# Varying a nanobody against a CRM domain protein

The target is a CRM domain-containing protein from Methanomicrobiales: MPTKYDTSGIQTLKPTIWVGKHGVTPEVAGEIRAQLEVRDMIKIKWLKNTPMDPLAVVNGTGGVVVATRGRTMVIARKRG

The starting binder is a nanobody of 121 residues: EVQLVESGGGLVQPGGSLRLSCAASGFTFSLTGMYWVRQAPGKGLEWVSEIEAFEGETKYPDSVKGRFTISRDNAKNTLYLQMNSLRPEDTAVYYCAKLAGGYGPGDFEYRGQGTLVTVSS

Co-folded model of the target and the binder:
Amino acid sequence: MPTKYDTSGIQTLKPTIWVGKHGVTPEVAGEIRAQLEVRDMIKIKWLKNTPMDPLAVVNGTGGVVVATRGRTMVIARKRG
Amino acid sequence: EVQLVESGGGLVQPGGSLRLSCAASGFTFSLTGMYWVRQAPGKGLEWVSEIEAFEGETKYPDSVKGRFTISRDNAKNTLYLQMNSLRPEDTAVYYCAKLAGGYGPGDFEYRGQGTLVTVSS
């Protein structure tokens, strides 16, 4: 049971960032950080054949990976 | 700062065509999904097209499917809407849009003044 993050409705979030064959590049990380400045939670989509990499997301953005489903990953702003 | 600047609107007769452009800056354009929305006089916002990041899939509501084509040029940070077989009911201010998270078309982030398309005899 997530106590820090409200995950209700995450399945209906629309992906807003796509991660391509080069993985979590500085550009991808920068866009994630920018979106998390205005939203508590976002969904990103990994193109097929791109290995999903939650650690690269956490290390590059400081966000929290709160869910994955298929090729999608939900990332939240870190809470204190 | 996110900036979106629409252009290409004008007056056109029914059955005519127009191509709209949207210059994007302040974010990594190629990594994000982009949208066209429109607002007819006295009406709310209506979604008219969506394109996924990169060279991704496109989607359209039935009201414009087959007549409108969204495309993107990621090297130029530019979004396009080709509008064919225009009808008077397509008269609206057209905006390009970027989501910053959210659940769908109703969560658009609008950054420009829009471009007016008037379809009239």

The site combines a strand carrying target Trp18, a helix presenting Glu27, Val28, Glu31, Gln35 and Val38, and loops bearing Lys14, Thr16 and Arg39. The binder's first recognition loop, CDR1, lies against the helix and strand. CDR2 gathers around target Trp18, while CDR3 reaches toward the target's loops. Numbering is sequential along each chain, not an antibody scheme.

All structures and binding outcomes here are computed rather than measured. Each trial modifies the template, the best design so far, and its replacements are carried forward only if they improve on it.

## Trial 1: Gly101Gln

For binding to the target, Gly101Gln is predicted to be very harmful. In CDR3, Gly101 only grazes target Thr16, Gln35, Arg39 and Ile42, and with glutamine there the binder has no reliable placement. The added side chain may be hard to accommodate as the starting design sits on the target.

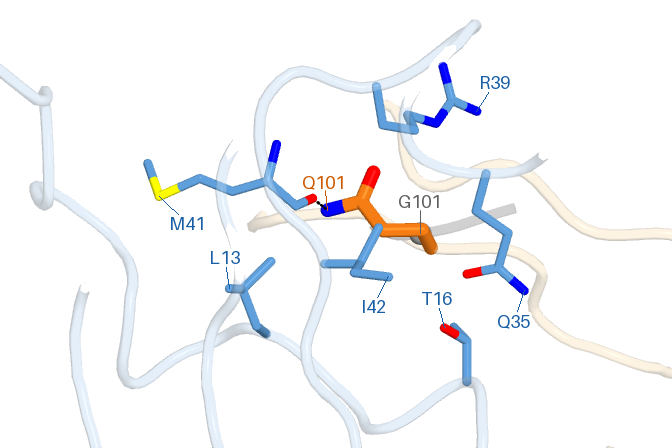
Gly101Gln, with the old side chain in gray, the new one in orange and target residues including Thr16, Gln35 and Arg39 in blue. Here and below, any dashes link polar atoms that lie close in one sampled model; the discussion ignores those that don't recur across predictions.

## Trial 2: Thr32Val

Compared with the template, the predicted binding outcome for Thr32Val is a large gain. Both side chains rest against target Glu31, but valine puts a methyl group in place of a hydroxyl, which may be easier to bury. Elsewhere, binder Ala100 now meets target Gln35, and binder Asp107 gains a backbone hydrogen bond to target Arg39. This variant becomes the template.

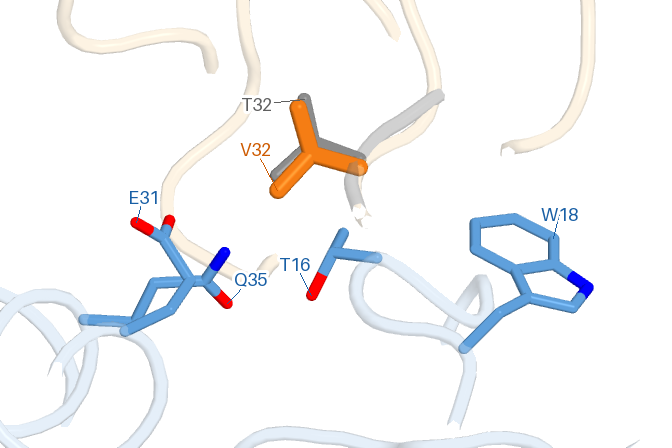
Thr32Val among target Thr16, Trp18, Glu31 and Gln35.

## Trial 3: Leu99Asp

Applied to this binder, Leu99Asp is predicted to be severely detrimental to binding. Leu99 in CDR3 lies against target Thr16, whereas the aspartate variant yields no convincing complex. A shorter, charged side chain probably gives up that packing and is costly to shield from water.

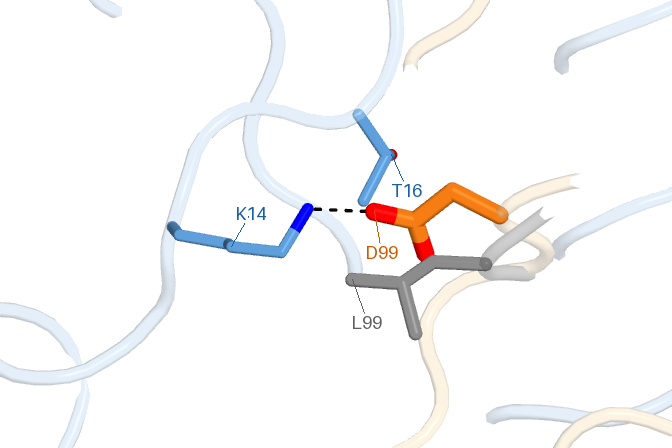
Leu99Asp beside target Lys14 and Thr16.

## Trial 4: Glu52Asp + Gly102Glu

Predicted affinity for Glu52Asp + Gly102Glu is badly compromised. In the template, Glu52 leans on target Trp18, and Gly102 shares a backbone hydrogen bond with target Lys14. The variant cannot be placed with confidence. Shorter reach at position 52 or new bulk and charge at 102 could be responsible.

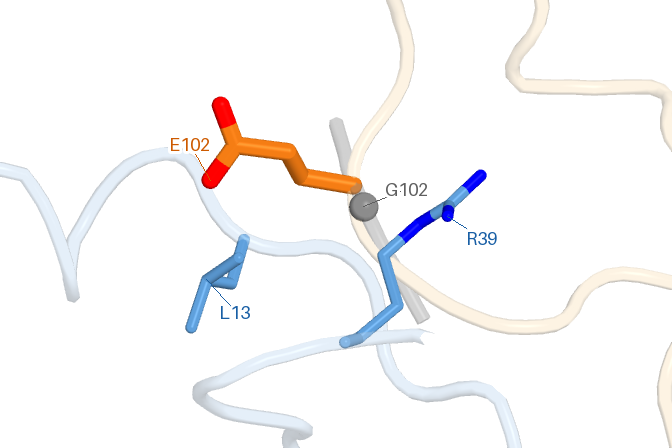
Gly102Glu near target Leu13 and Arg39.

## Trial 5: Leu99Ile + Ala100Lys

For binding, Leu99Ile + Ala100Lys is expected to do serious harm. Ile99 still reaches target Thr16, but Lys100 loses alanine's contact with target Gln35 and its backbone hydrogen bond to target Arg39. Binder Tyr35, Tyr103 and Asp107 also lose contacts. A lysine near arginine may be repelled, though this trial cannot separate the replacements.

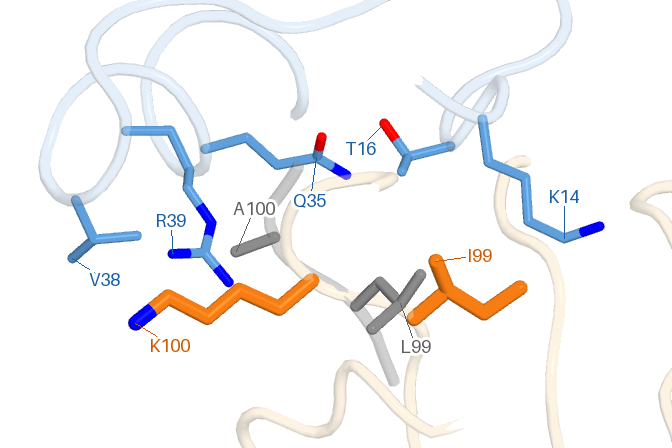
Leu99Ile + Ala100Lys with target Lys14, Thr16, Gln35, Val38 and Arg39.

## Trial 6: Ala53Ile + Ala100Tyr

Against the template, Ala53Ile + Ala100Tyr brings a large loss in computed binding. Binder Ala53 sits against target Trp18, and binder Ala100 tucks in by target Gln35 and Arg39. With both enlarged, no dependable binding arrangement emerges, suggesting that at least one of these spots has little spare room.

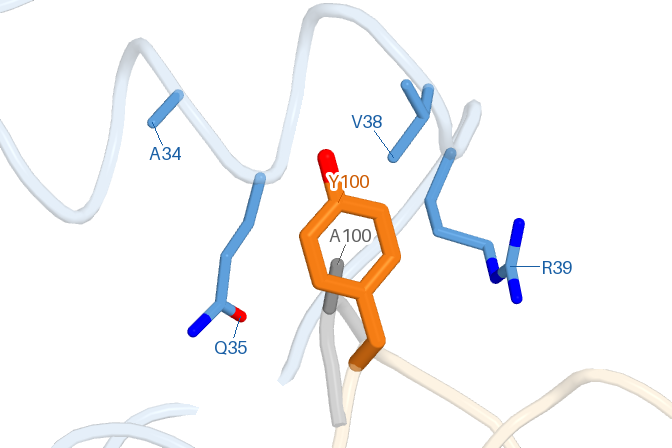
Ala100Tyr beside target Ala34, Gln35, Val38 and Arg39.

## Trial 7: Glu52Ile + Asp107Tyr

In this binder, Glu52Ile + Asp107Tyr is predicted to be strongly detrimental. Ile52 keeps the contact with target Trp18, while Tyr107 rests on target Arg39 without aspartate's backbone hydrogen bond. The backbone bonds from binder Ala100 and Gly102 disappear too, and binder Phe54 leaves target Gly20. The new packing seems a poor substitute for a well-seated CDR3.

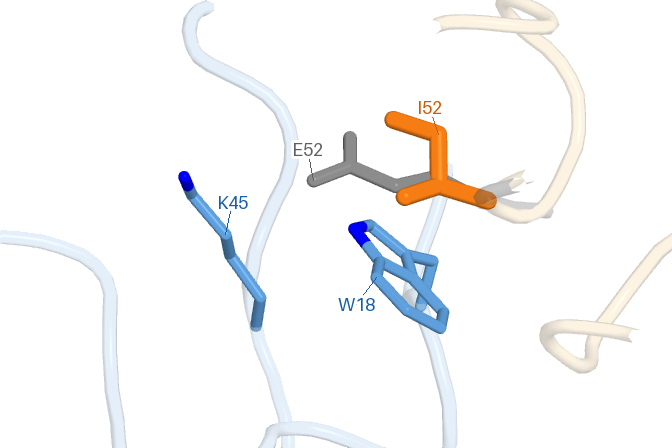
Glu52Ile next to target Trp18 and Lys45.

## Trial 8: Ala100Lys + Gly101Leu

Modelled affinity falls sharply with Ala100Lys + Gly101Leu. The template uses the backbones of Ala100 and Gly101 to hydrogen-bond with target Arg39 and Gln35, respectively, but the variant finds no trustworthy fit. Both trials containing Lys100 fare badly, which casts suspicion on it without isolating it.

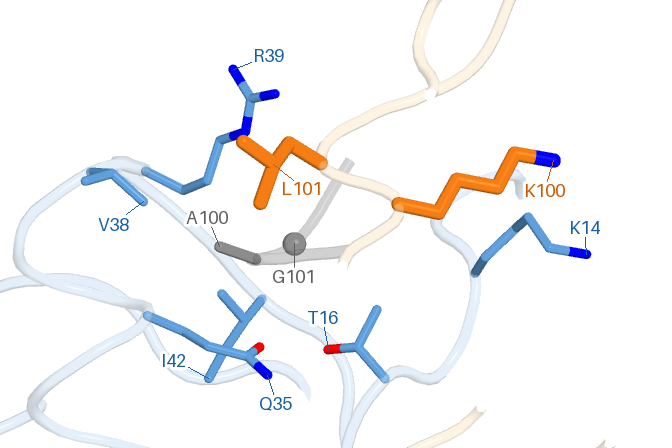
Ala100Lys + Gly101Leu laid onto the template's pose, near target Thr16, Gln35, Val38 and Arg39.

## Trial 9: Leu99Ile

For binding to the target, Leu99Ile alone is predicted to be very harmful. Contact with target Thr16 survives, yet binder Ala100 and Asp107 lose their backbone bonds to target Arg39, and binder Phe54 parts from target Gly20. Isoleucine branches closer to the backbone than leucine and may shift the loop. The loss in trial 5 therefore need not have come from Lys100.

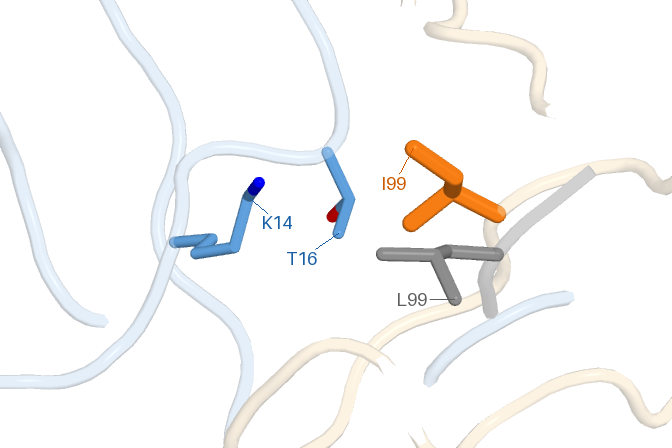
Leu99Ile beside target Lys14 and Thr16.

## Trial 10: Lys98Ile + Leu99Gln

The computed binding outcome for Lys98Ile + Leu99Gln is a heavy loss. The template's Lys98 forms a salt bridge with target Glu31, and its Leu99 touches target Thr16. The variant's position on the target is uncertain. Removing the charge pair and making position 99 polar are both plausible causes.

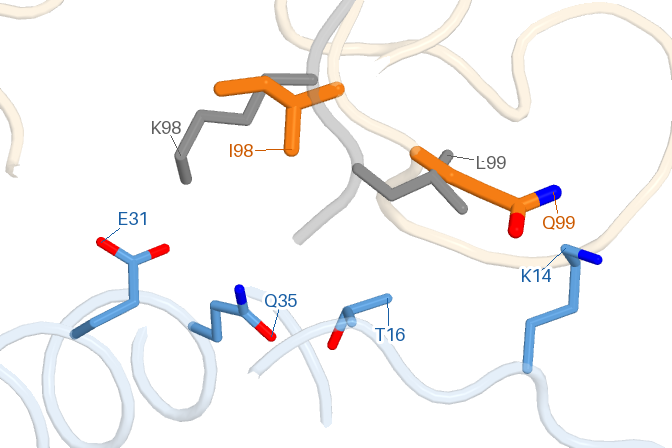
Lys98Ile + Leu99Gln laid onto the template's pose, with target Lys14, Thr16, Glu31 and Gln35.

## Trial 11: Phe54Met + Glu109Val

Applied to the template, Phe54Met + Glu109Val is expected to be highly detrimental to binding. Binder Phe54 spans target Trp18, Gly20 and Leu47, while binder Glu109 meets target Val38. No credible complex results once both change. The binder may miss the flat aromatic ring, the negative charge near target Arg39, or both.

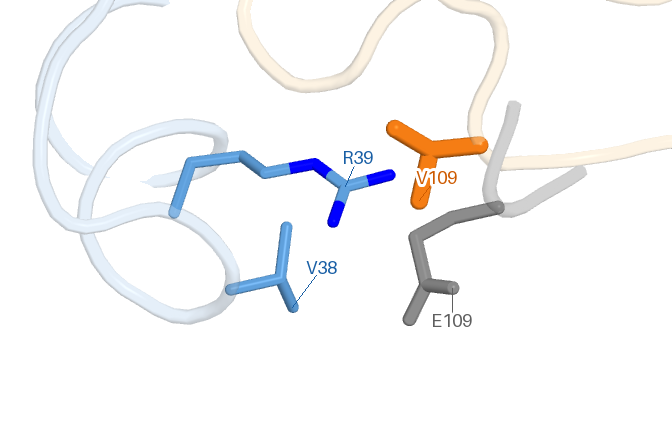
Glu109Val laid onto the template's pose, beside target Val38 and Arg39.

## Trial 12: Gly33Trp

Predicted affinity for Gly33Trp is compromised. Gly33 in CDR1 hardly reaches the target, whereas tryptophan covers target Pro15 through Trp18 and Lys45, and shares a backbone bond with Thr16. Other contacts appear too, but binder Thr28, Tyr35 and Glu52 lose their packing against target Glu27, Lys14 and Trp18, respectively. The ring appears to win its place by displacing useful neighbours.

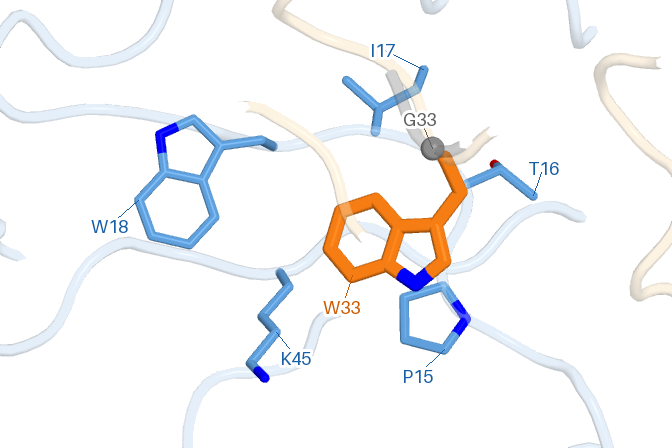
Gly33Trp with target Pro15, Thr16, Ile17, Trp18 and Lys45.

## Trial 13: Leu31Ile + Gly101Gln

For binding, Leu31Ile + Gly101Gln is predicted to be beneficial. Binder Ile31 keeps the backbone bond with target Trp18 and the contact with target Val28, while trading target Glu27 for Glu31. Binder Gln101 gives up glycine's bond to target Gln35, lies along target Arg39 and hydrogen-bonds to the backbone of target Met41. Binder Tyr103 gains a hydrogen bond to target Lys14, as binder Ala100 and Gly102 lose their backbone bonds.

Gly101Gln fares badly in trial 1, so its effect seems to depend on its surroundings, which now include Ile31 and Val32. Both replacements enter the template, and neither can claim the gain alone.

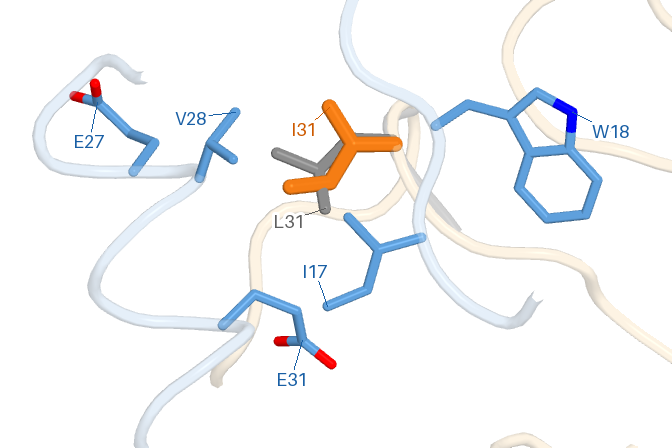
Leu31Ile among target Ile17, Trp18, Glu27, Val28 and Glu31.

## Trial 14: Val32Phe

Relative to the new template, Val32Phe gives a large loss in modelled binding. Valine fits against target Glu31, but phenylalanine leaves the binder without a well-defined placement. Together with trial 2, this suggests a space suited to a compact nonpolar side chain and too tight for a ring.

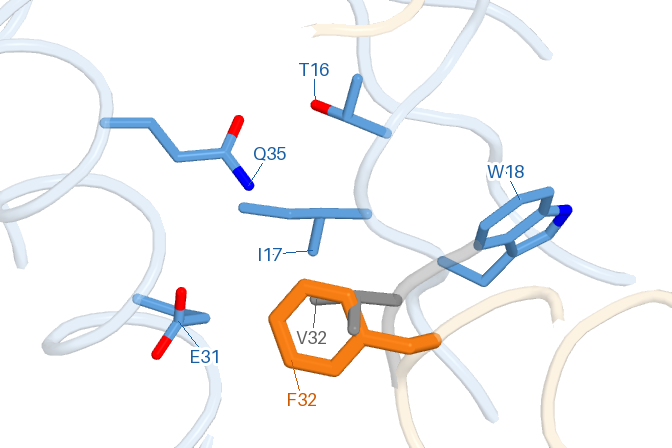
Val32Phe amid target Thr16, Ile17, Trp18, Glu31 and Gln35.

## Trial 15: Gly33Phe

In this binder, Gly33Phe is predicted to be severely detrimental. Like tryptophan, phenylalanine turns a marginal contact into broad packing along target Pro15 through Trp18 and Lys45. However, binder Glu50 loses its salt bridge to target Lys14, and binder Glu52 and Phe54 separate from target Trp18 and Leu47, respectively. Bulk here probably pushes CDR2 out of position.

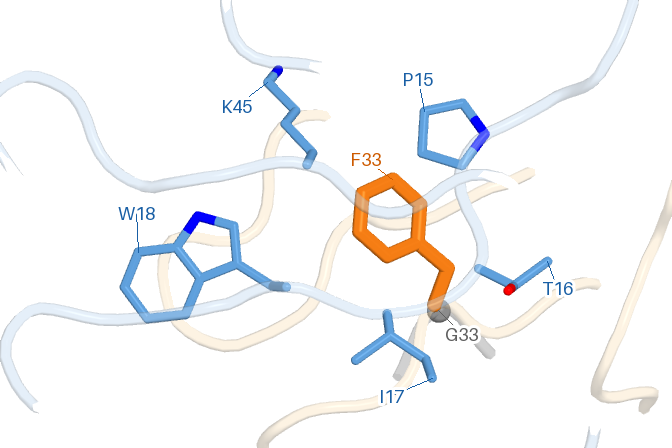
Gly33Phe with target Pro15, Thr16, Ile17, Trp18 and Lys45.

## Trial 16: Gly33Ala + Gln101Met

Computed affinity for Gly33Ala + Gln101Met is improved. Ala33 reaches target Trp18, apparently without the crowding that the rings cause. Met101 stays against target Arg39 but loses glutamine's bond to target Met41. At target Lys14, binder Tyr35 takes over hydrogen bonding from Tyr103, and the like-charged binder Lys59 is no longer close. Either replacement could supply the benefit, and both join the template.

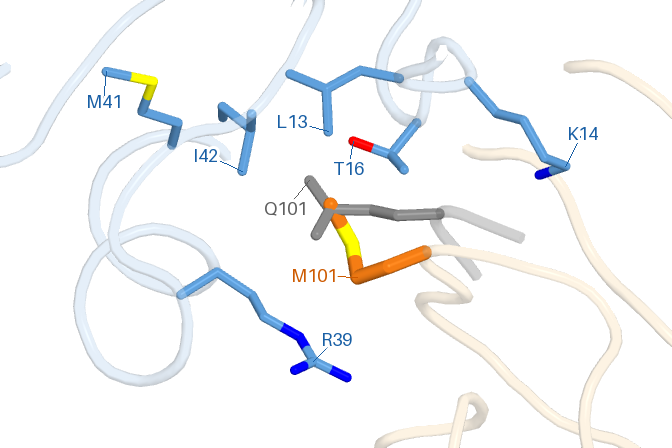
Gln101Met near target Leu13, Thr16, Arg39, Met41 and Ile42.

## Trial 17: Phe54Pro

For binding to the target, Phe54Pro is expected to be harmful. Proline retains the contact with target Leu47 but loses those with Trp18 and Gly20. Its small ring probably cannot span the same surface, and new contacts from binder Glu109 and Tyr110 do not appear to compensate.

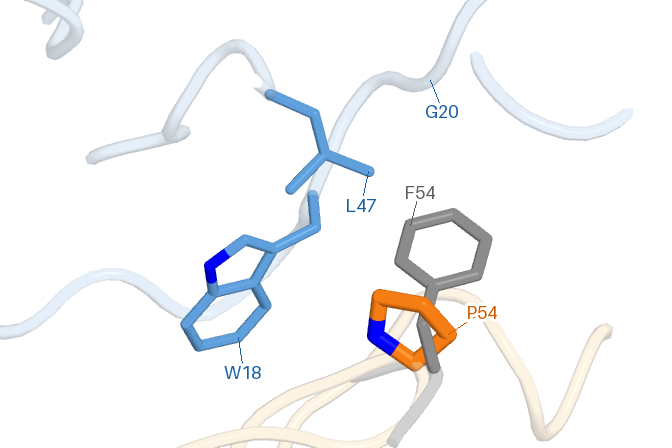
Phe54Pro beside target Trp18, Gly20 and Leu47.

## Trial 18: Gly102Phe + Asp107Ser

With the template as the comparison, the predicted binding outcome for Gly102Phe + Asp107Ser is a loss. Binder Gly102 and Asp107 now only brush target Lys14 and Arg39, and neither replacement holds a consistent contact. Binder Leu99 gains one with target Arg39. The contacts do not explain this result.

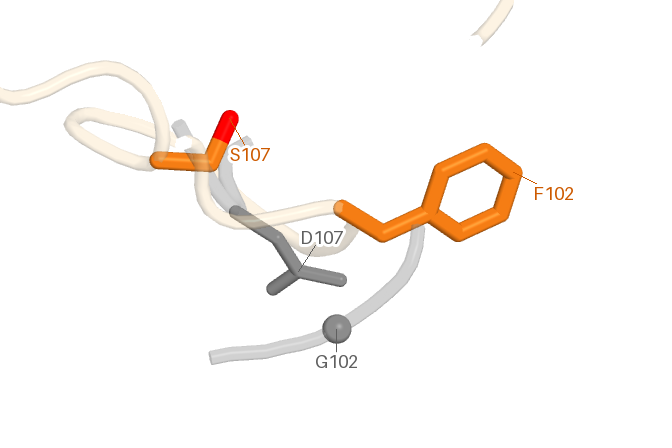
Gly102Phe + Asp107Ser, with the template laid onto the variant's pose and no target residue near enough to draw.

## What this target wants from a binder

The best design overall comes from trial 16: EVQLVESGGGLVQPGGSLRLSCAASGFTFSIVAMYWVRQAPGKGLEWVSEIEAFEGETKYPDSVKGRFTISRDNAKNTLYLQMNSLRPEDTAVYYCAKLAMGYGPGDFEYRGQGTLVTVSS

It carries Leu31Ile + Thr32Val + Gly33Ala + Gly101Met and is predicted to bind far better than the start, with a confidently modelled interface.

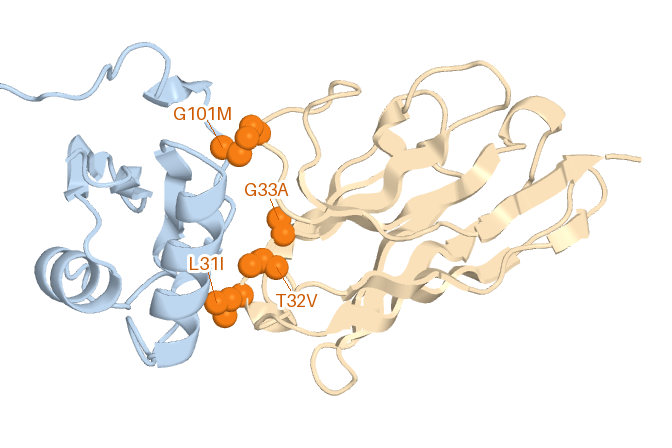
The final complex, with the target in pale blue, the binder in pale orange and the side chains that differ from the start as orange spheres.

The predictions favor compact nonpolar side chains in CDR1. Binder Ile31 and Val32 fit against the target helix, Ile31 pairs its backbone with target Trp18, and Ala33 touches the same tryptophan. Only Val32 shows its benefit in isolation. In CDR2, Glu52, Ala53 and the aromatic Phe54 complete the packing around target Trp18.

In CDR3, the predictions favor leucine at 99 against target Thr16 and, in the later templates, accept a long, flexible side chain at 101 along target Arg39. The best model also pairs opposite charges: binder Glu50 with target Lys14, binder Lys98 with target Glu31, and binder Glu109 with target Arg39. Binder Tyr35 and Tyr103 further enclose target Lys14.

The predictions argue against aromatic rings at binder positions 32 and 33, isoleucine or aspartate at 99, and proline at 54. They also lean toward keeping Ala100 and Gly102 small and leaving Asp107 alone, although that evidence comes only from paired replacements. Overall, they favor side chains that fill the available space while leaving the binder seated around target Trp18, Lys14 and Arg39.